Fitting a nanobody to a Marivivens monooxygenase

A glutamate sits near the end of a helix in the target, an antibiotic biosynthesis monooxygenase from Marivivens, just before the chain loops into a strand. The binder, a nanobody, faces both helix and strand. Every structure and outcome here is computed, and none is measured in a laboratory.

Target sequence: MYKFIISIDCLPGTRGKILERAPEAQAATRAEEGCIQYDFFACTDKPDRLVFVETGVDQAAHDFHMEQQHTKDFIAYHEQFNEKLVFETINVASGE

Starting nanobody: QVQLQESGGGLVQAGGSLRLSCAASGSSESFLLMGWYRQAPGKQREFVAISLGGVNIDAGSVKGRFTISRDNAKNTVYLQMNSLEPEDTAVYYCNVLLGGDKYWGQGTQVTVSA

Predicted complex (target, then binder):
Amino acid sequence: MYKFIISIDCLPGTRGKILERAPEAQAATRAEEGCIQYDFFACTDKPDRLVFVETGVDQAAHDFHMEQQHTKDFIAYHEQFNEKLVFETINVASGE
Amino acid sequence: QVQLQESGGGLVQAGGSLRLSCAASGSSESFLLMGWYRQAPGKQREFVAISLGGVNIDAGSVKGRFTISRDNAKNTVYLQMNSLEPEDTAVYYCNVLLGGDKYWGQGTQVTVSA
């Protein structure tokens, strides 16, 4: 299992452009086999900050996600607006 | 700690090519994201290209002319710049992502003359 938290500090006034496309990205990613979570969150008191959480079953699921055209198109779209991008890898403890 | 060493900048005529390199050191692990940004005088820093998890993504303004690549064994990212135009003149910055933090190089000047 993998989990990433991706924080984006957007160029002033551009968070809405990214969030407008987020439902499409969520639907396409959640349809992928091995997707567990793909959710976008707007920071309540920092109007240019958003976070999304990406969780999948294994590295093969992440590799598949990264090769999808919808993923590449969305990344190319939002890279235009991000001022800072922070990836956090979350170690998920197994209950096994 | 993480150190970035950029090279390959310089003066080139319009229509020419340059290849930028950025070697990252100070980590035994591969970087998830390595990339390039640029900033022209009096303008905002602009996204150019990234290599993320083995996938290459570039800005529309440079699509088809610039190609990002990386050598994970050397922790080195490259930017091949073809068909250069005077508007490509800028300081080009390498960046890498490690442990959730971005690290930036000092930049390398690319100047494209008419």

Numbering is sequential along each chain, with no antibody scheme. The glutamate is target E79. Binder Y37 hydrogen-bonds to it, and binder F47 and I50 rest against it. Binder I57 covers target I75 and A76, while binder L97 and K102 meet target F87 and L85, respectively. Each step edits the binder and is compared with the working design, the best so far.

Swap in G100P and the binder ends up weaker in the prediction. The CDR3 glycine skims target V86, F87 and E88, but the proline variant cannot be placed reliably. Proline may restrict a backbone that needs freedom beside the strand.

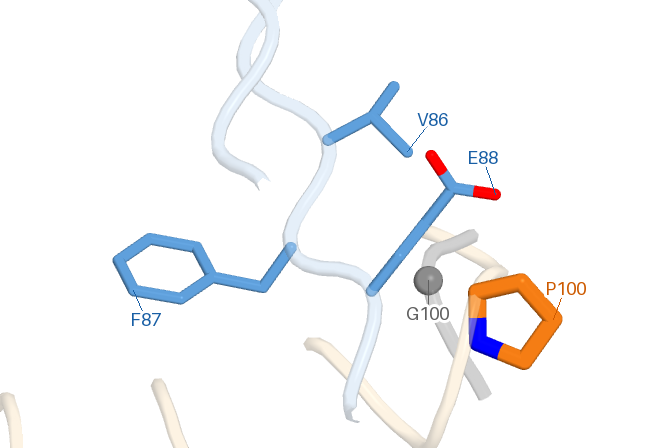
G100P laid onto the earlier pose near target V86, F87 and E88, with the old side chain gray, the new one orange and target residues blue. In every panel, a dashed line is a polar contact in that particular model; the text follows the consensus of the predictions, so the two can differ.

When it comes to D58Y, predicted binding stays about where it was. Both side chains at this CDR2 position only graze target A76, so the ring adds little. Binder L97 picks up target L85, but the edit is not kept.

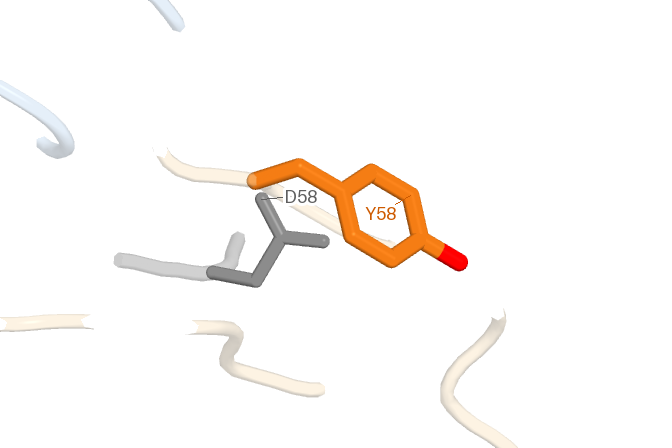
D58Y, with no target residue close enough to be drawn.

Consider G100D, which is expected to worsen binding. The glycine's light touch on the strand gives way to an uncertain placement. Aspartate adds bulk and a negative charge near target E88, and either could be unwelcome.

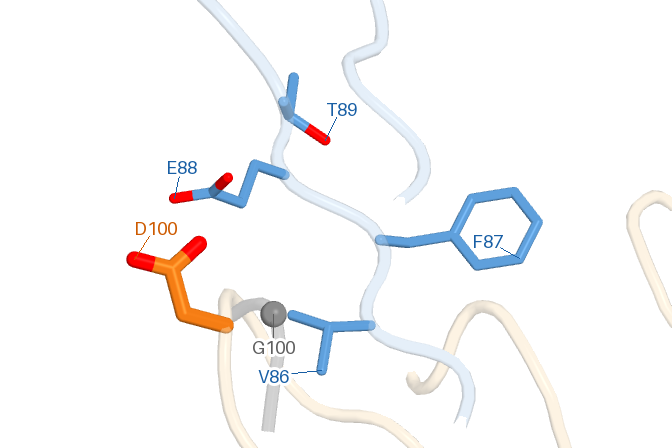
G100D laid onto the earlier pose near target V86, F87, E88 and T89.

When I50E is applied, predicted binding weakens. The CDR2 isoleucine lies against target E79, whereas the variant finds no dependable position. Two neighboring carboxylates would plausibly repel.

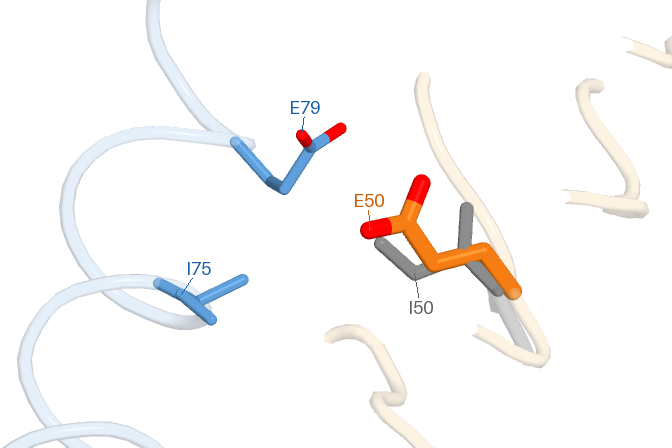
I50E laid onto the earlier pose near target I75 and E79.

If V55W is introduced, binding is predicted to improve. The CDR2 valine only brushes target M66, E67 and K72, while tryptophan settles against H62, D63 and M66. Binder L97 also gains target L85, and binder K102 gains target N82. Wider coverage of the helix may help, though these distant shifts could matter too. V55W enters the working design.

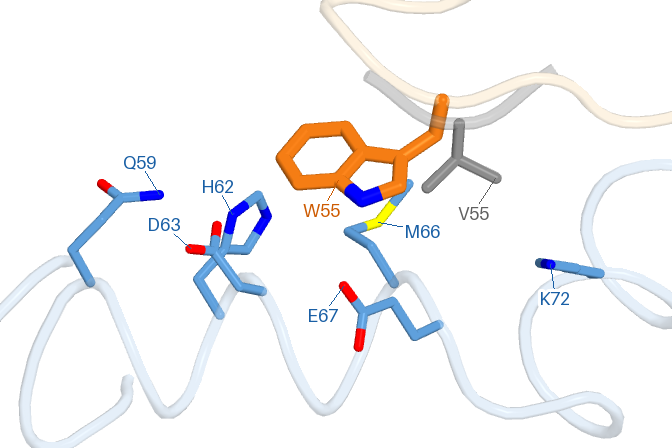
V55W beside target Q59, H62, D63, M66, E67 and K72.

Once K102I is in the sequence, predicted affinity is far lower. In the working design this CDR3 lysine forms a salt bridge with target E79 and hydrogen-bonds to the backbone of E79 and N82. Isoleucine can do neither, which likely explains why no reliable complex emerges.

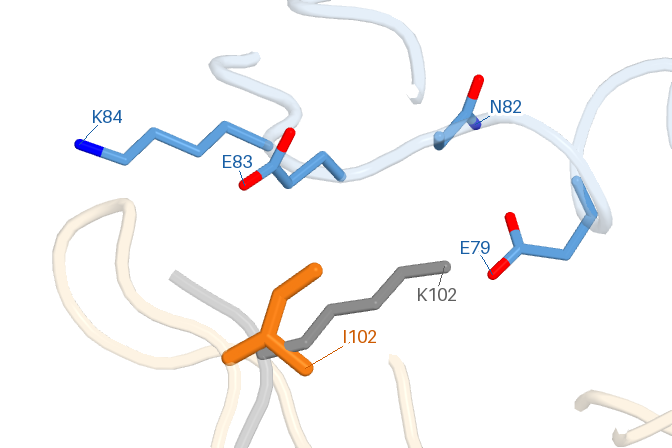
K102I laid onto the earlier pose near target E79, N82, E83 and K84.

Swap in L32I and N56I, and the modelled binder holds about as well as the working design. In CDR1, isoleucine meets target F87 just as leucine does. In CDR2, position 56 remains at the fringe of target K72. Neither edit is kept.

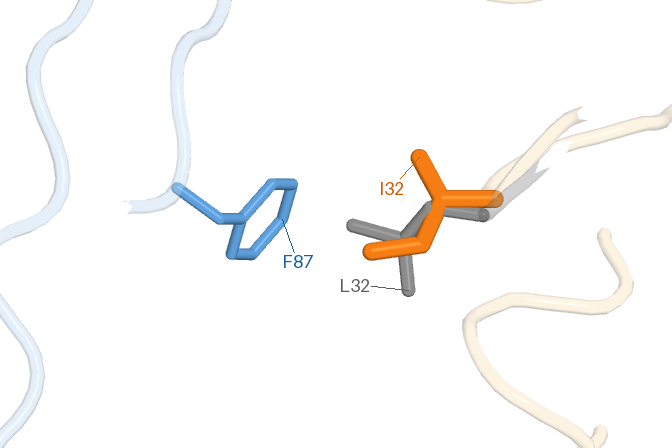
L32I beside target F87.

As for L97Y, predicted binding gets better. The CDR3 leucine touches target L85, but tyrosine spans E79, K84 and L85 and hydrogen-bonds to E79. A ring with a polar tip seems suited to this partly oily, partly charged gap between helix and strand. Binder L52 gains target M66, while binder K102 stops resting against target N82 but keeps its polar bonds. L97Y joins V55W in the working design.

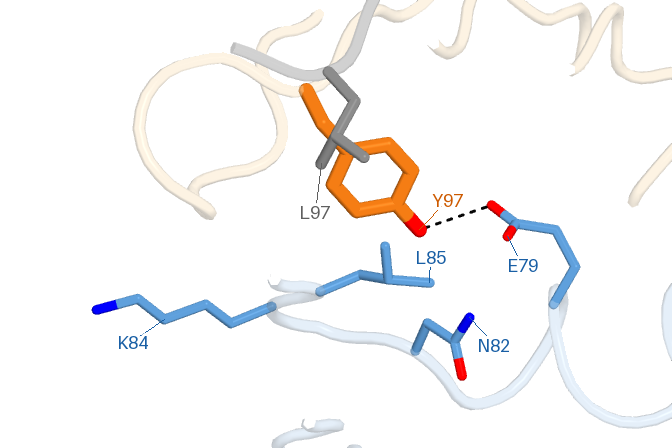
L97Y beside target E79, N82, K84 and L85.

Consider L52Y, which tends to leave predicted binding alone. Tyrosine preserves this CDR2 position's contact with target M66 and reaches F87, and binder K102 leans on target N82 again. The added contacts bring no clear benefit, so leucine stays.

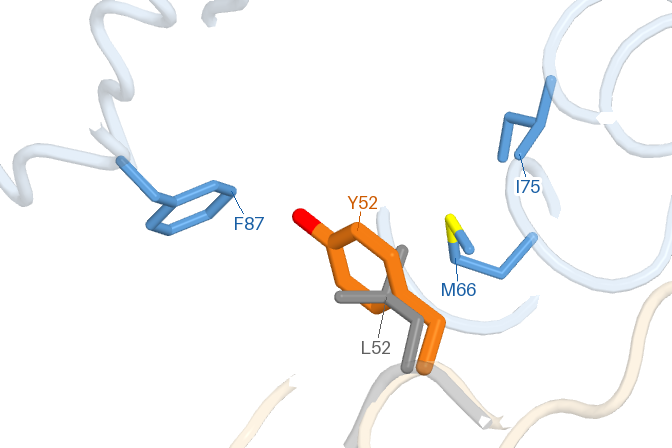
L52Y beside target M66, I75 and F87.

When G100P and D101S are applied together, modelled binding weakens sharply. Position 100 now has a backbone hydrogen bond with target L85, which proline retains, but serine gives up the salt bridge from binder D101 to target K84. Binder I50, L52 and I57 lose contacts along the helix, although Y37 gains a bond to the backbone of target Q80. The pair seems to shift the whole fit, and the blame cannot be divided.

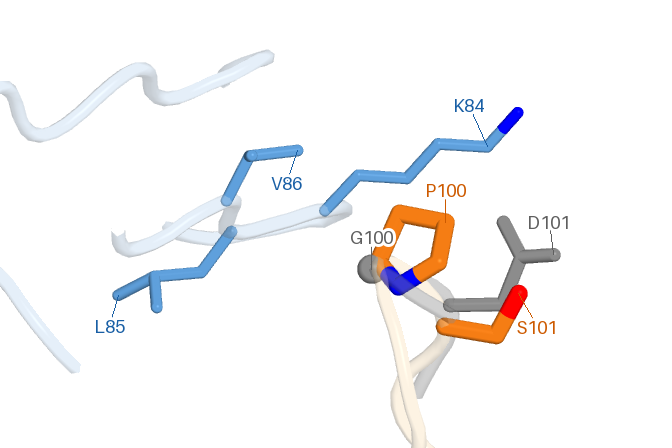
G100P and D101S beside target K84, L85 and V86.

If Y97R is introduced, binding is expected to fall steeply. Arginine makes a salt bridge with target E79, bonds to the backbone of N82 and still touches L85. However, the ring's snug fit against E79 and K84 disappears, binder Y37 loses its hydrogen bond to E79, and binder L52 leaves target M66. A complementary charge apparently cannot make up for the disturbed fit.

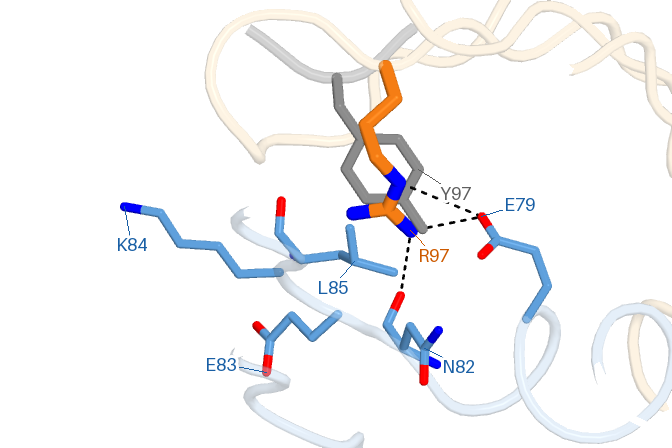
Y97R beside target E79, N82, E83, K84 and L85.

Once D101E is in the sequence, computed affinity is essentially unchanged. The longer acid keeps the salt bridge with target K84 and also lies against it. Either length seems to serve, and aspartate stays.

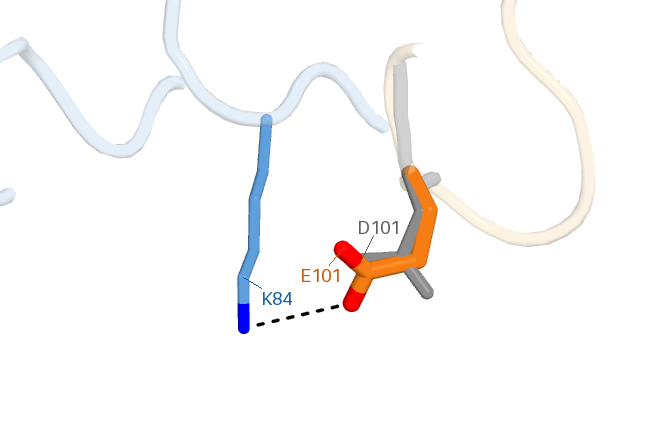
D101E beside target K84.

Swap in L52V and W55V, and the binder is predicted to bind much like the working design. Both valines touch target M66, though the tryptophan's contact with D63 is gone. In this combination the large ring is dispensable, perhaps because M66 remains covered. The pair is not kept.

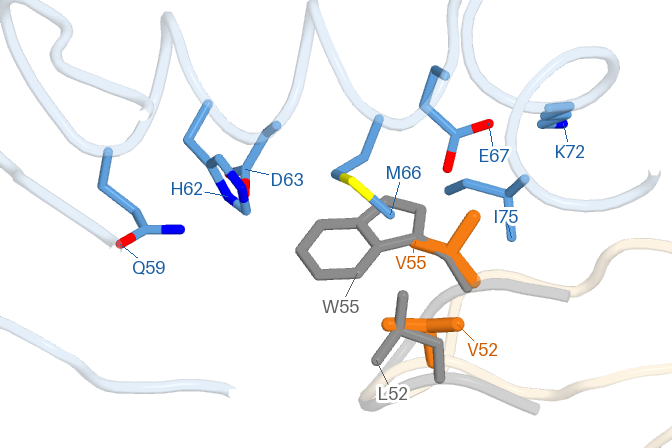
W55V and L52V beside target Q59, H62, D63, M66, E67, K72 and I75.

When it comes to W55E with N95D, predicted binding gets much worse, and the binder's placement becomes uncertain. Tryptophan's cover over target D63 and M66 is exchanged for an acid, and a second acid enters CDR3 at the edge of target E79. Repulsion is plausible at either site.

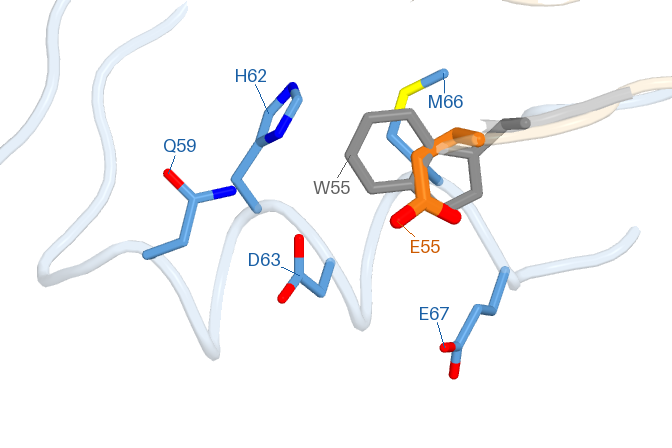
W55E beside target Q59, H62, D63, M66 and E67.

Consider N95F with D101R, which leaves modelled binding about level. Phenylalanine presses against target E79, which asparagine hardly reaches. Arginine rests on target K84 but replaces a salt bridge with like charges, and binder I50 and L52 lose their contacts. Gains and losses may cancel, and neither edit is kept.

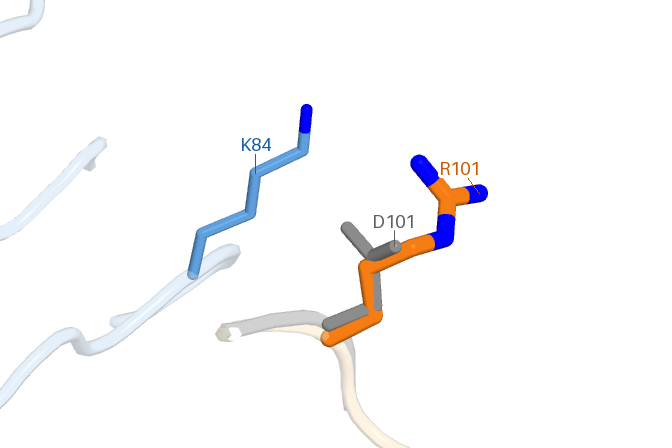
D101R beside target K84.

When W55I and G99A are applied, binding should weaken, according to the prediction. Isoleucine keeps target M66 but loses D63, and binder I50 slips off target E79. Neither glycine nor alanine at CDR3 position 99 holds the target steadily. Since valine also gives up D63 without a clear cost, the contacts leave the cause unsettled.

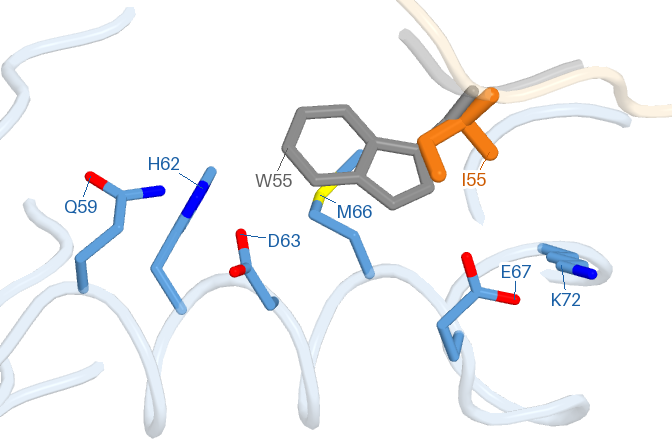
W55I beside target Q59, H62, D63, M66, E67 and K72.

If W55L and K102A are introduced, binding is predicted to weaken greatly, with no trustworthy placement. Leucine replaces the ring over target D63 and M66, and alanine cannot make the lysine's bonds to target E79 and N82. The result echoes K102I, though W55L may contribute.

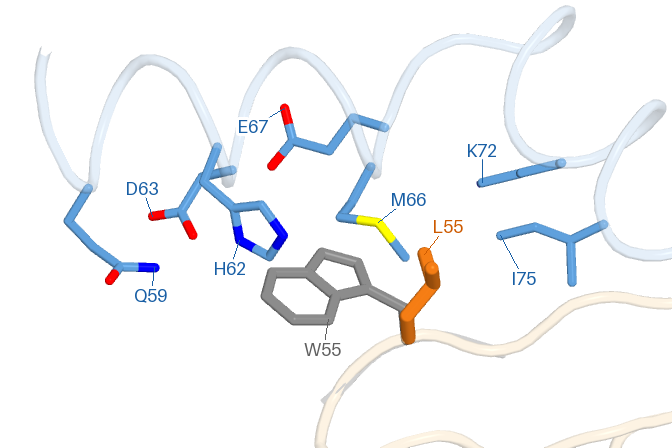
W55L laid onto the earlier pose near target Q59, H62, D63, M66, E67, K72 and I75.

Once W55L and G100Y are in the sequence, expected affinity is far lower, and the complex is again poorly defined. Besides shrinking the side chain over target M66, the pair puts a bulky ring where glycine's backbone bonds to target L85. Crowding would fit the other substitutions at 100, but the two edits are not separated.

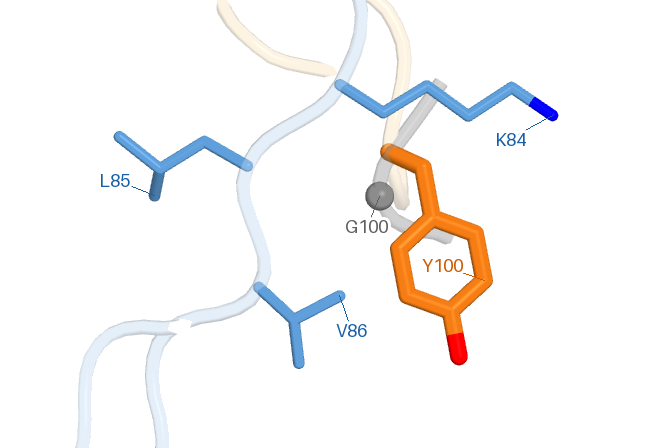
G100Y beside target K84, L85 and V86.

Swap in I50M and N56P, and the binder ends up stronger in the prediction. Methionine lies against target E79 as isoleucine does, and proline, like asparagine, only skims target K72, so the contacts do not explain the gain. A more adaptable side chain at 50 or a stiffer CDR2 might help. Both edits are carried forward.

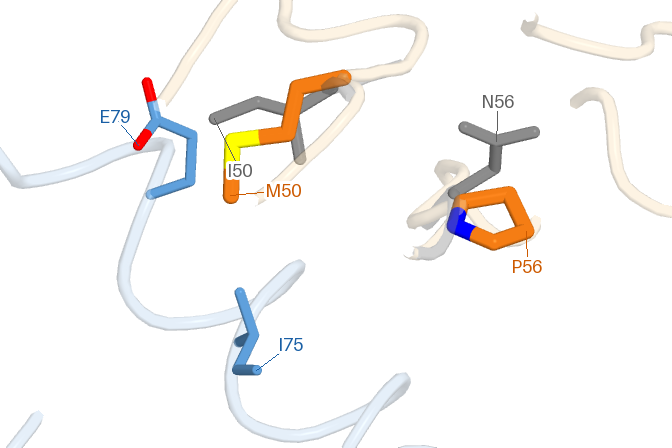
I50M and N56P, with target I75 and E79.

The best design overall therefore carries I50M, V55W, N56P and L97Y. Its interface is modelled with confidence, and it is predicted to bind far better than the starting nanobody.

Final nanobody: QVQLQESGGGLVQAGGSLRLSCAASGSSESFLLMGWYRQAPGKQREFVAMSLGGWPIDAGSVKGRFTISRDNAKNTVYLQMNSLEPEDTAVYYCNVYLGGDKYWGQGTQVTVSA

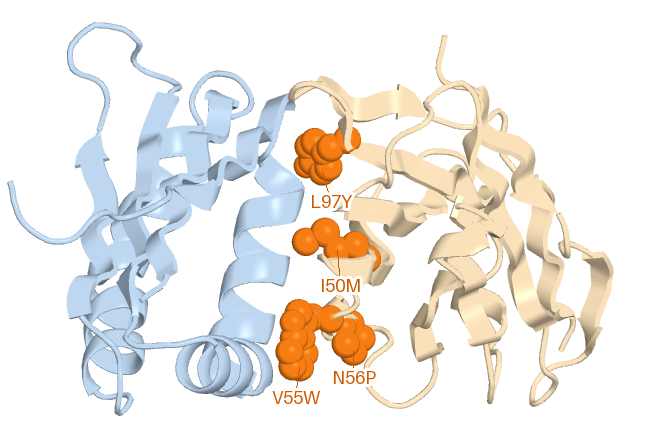
The whole final complex, with the target pale blue, the binder pale orange and side chains that differ from the start as orange spheres.

The predictions favor a binder that surrounds target E79 with complementary partners: hydrogen-bonding tyrosines at 37 and 97, a lysine at 102, and nonpolar side chains at 47 and 50. Along the helix they favor hydrophobic cover, with binder 52 and 55 over target M66 and I57 over target I75 and A76. Tryptophan suits 55, although valines at both 52 and 55 do about as well. Along the strand they favor leucine or isoleucine at 32 against target F87 and glycine at 100 beside target L85. Either acid at 101 pairs with target K84, though that bridge is not always required. They disfavor new acids facing E79 or the D63 and E67 patch, arginine at 97, replacing G100, and losing the lysine at 102.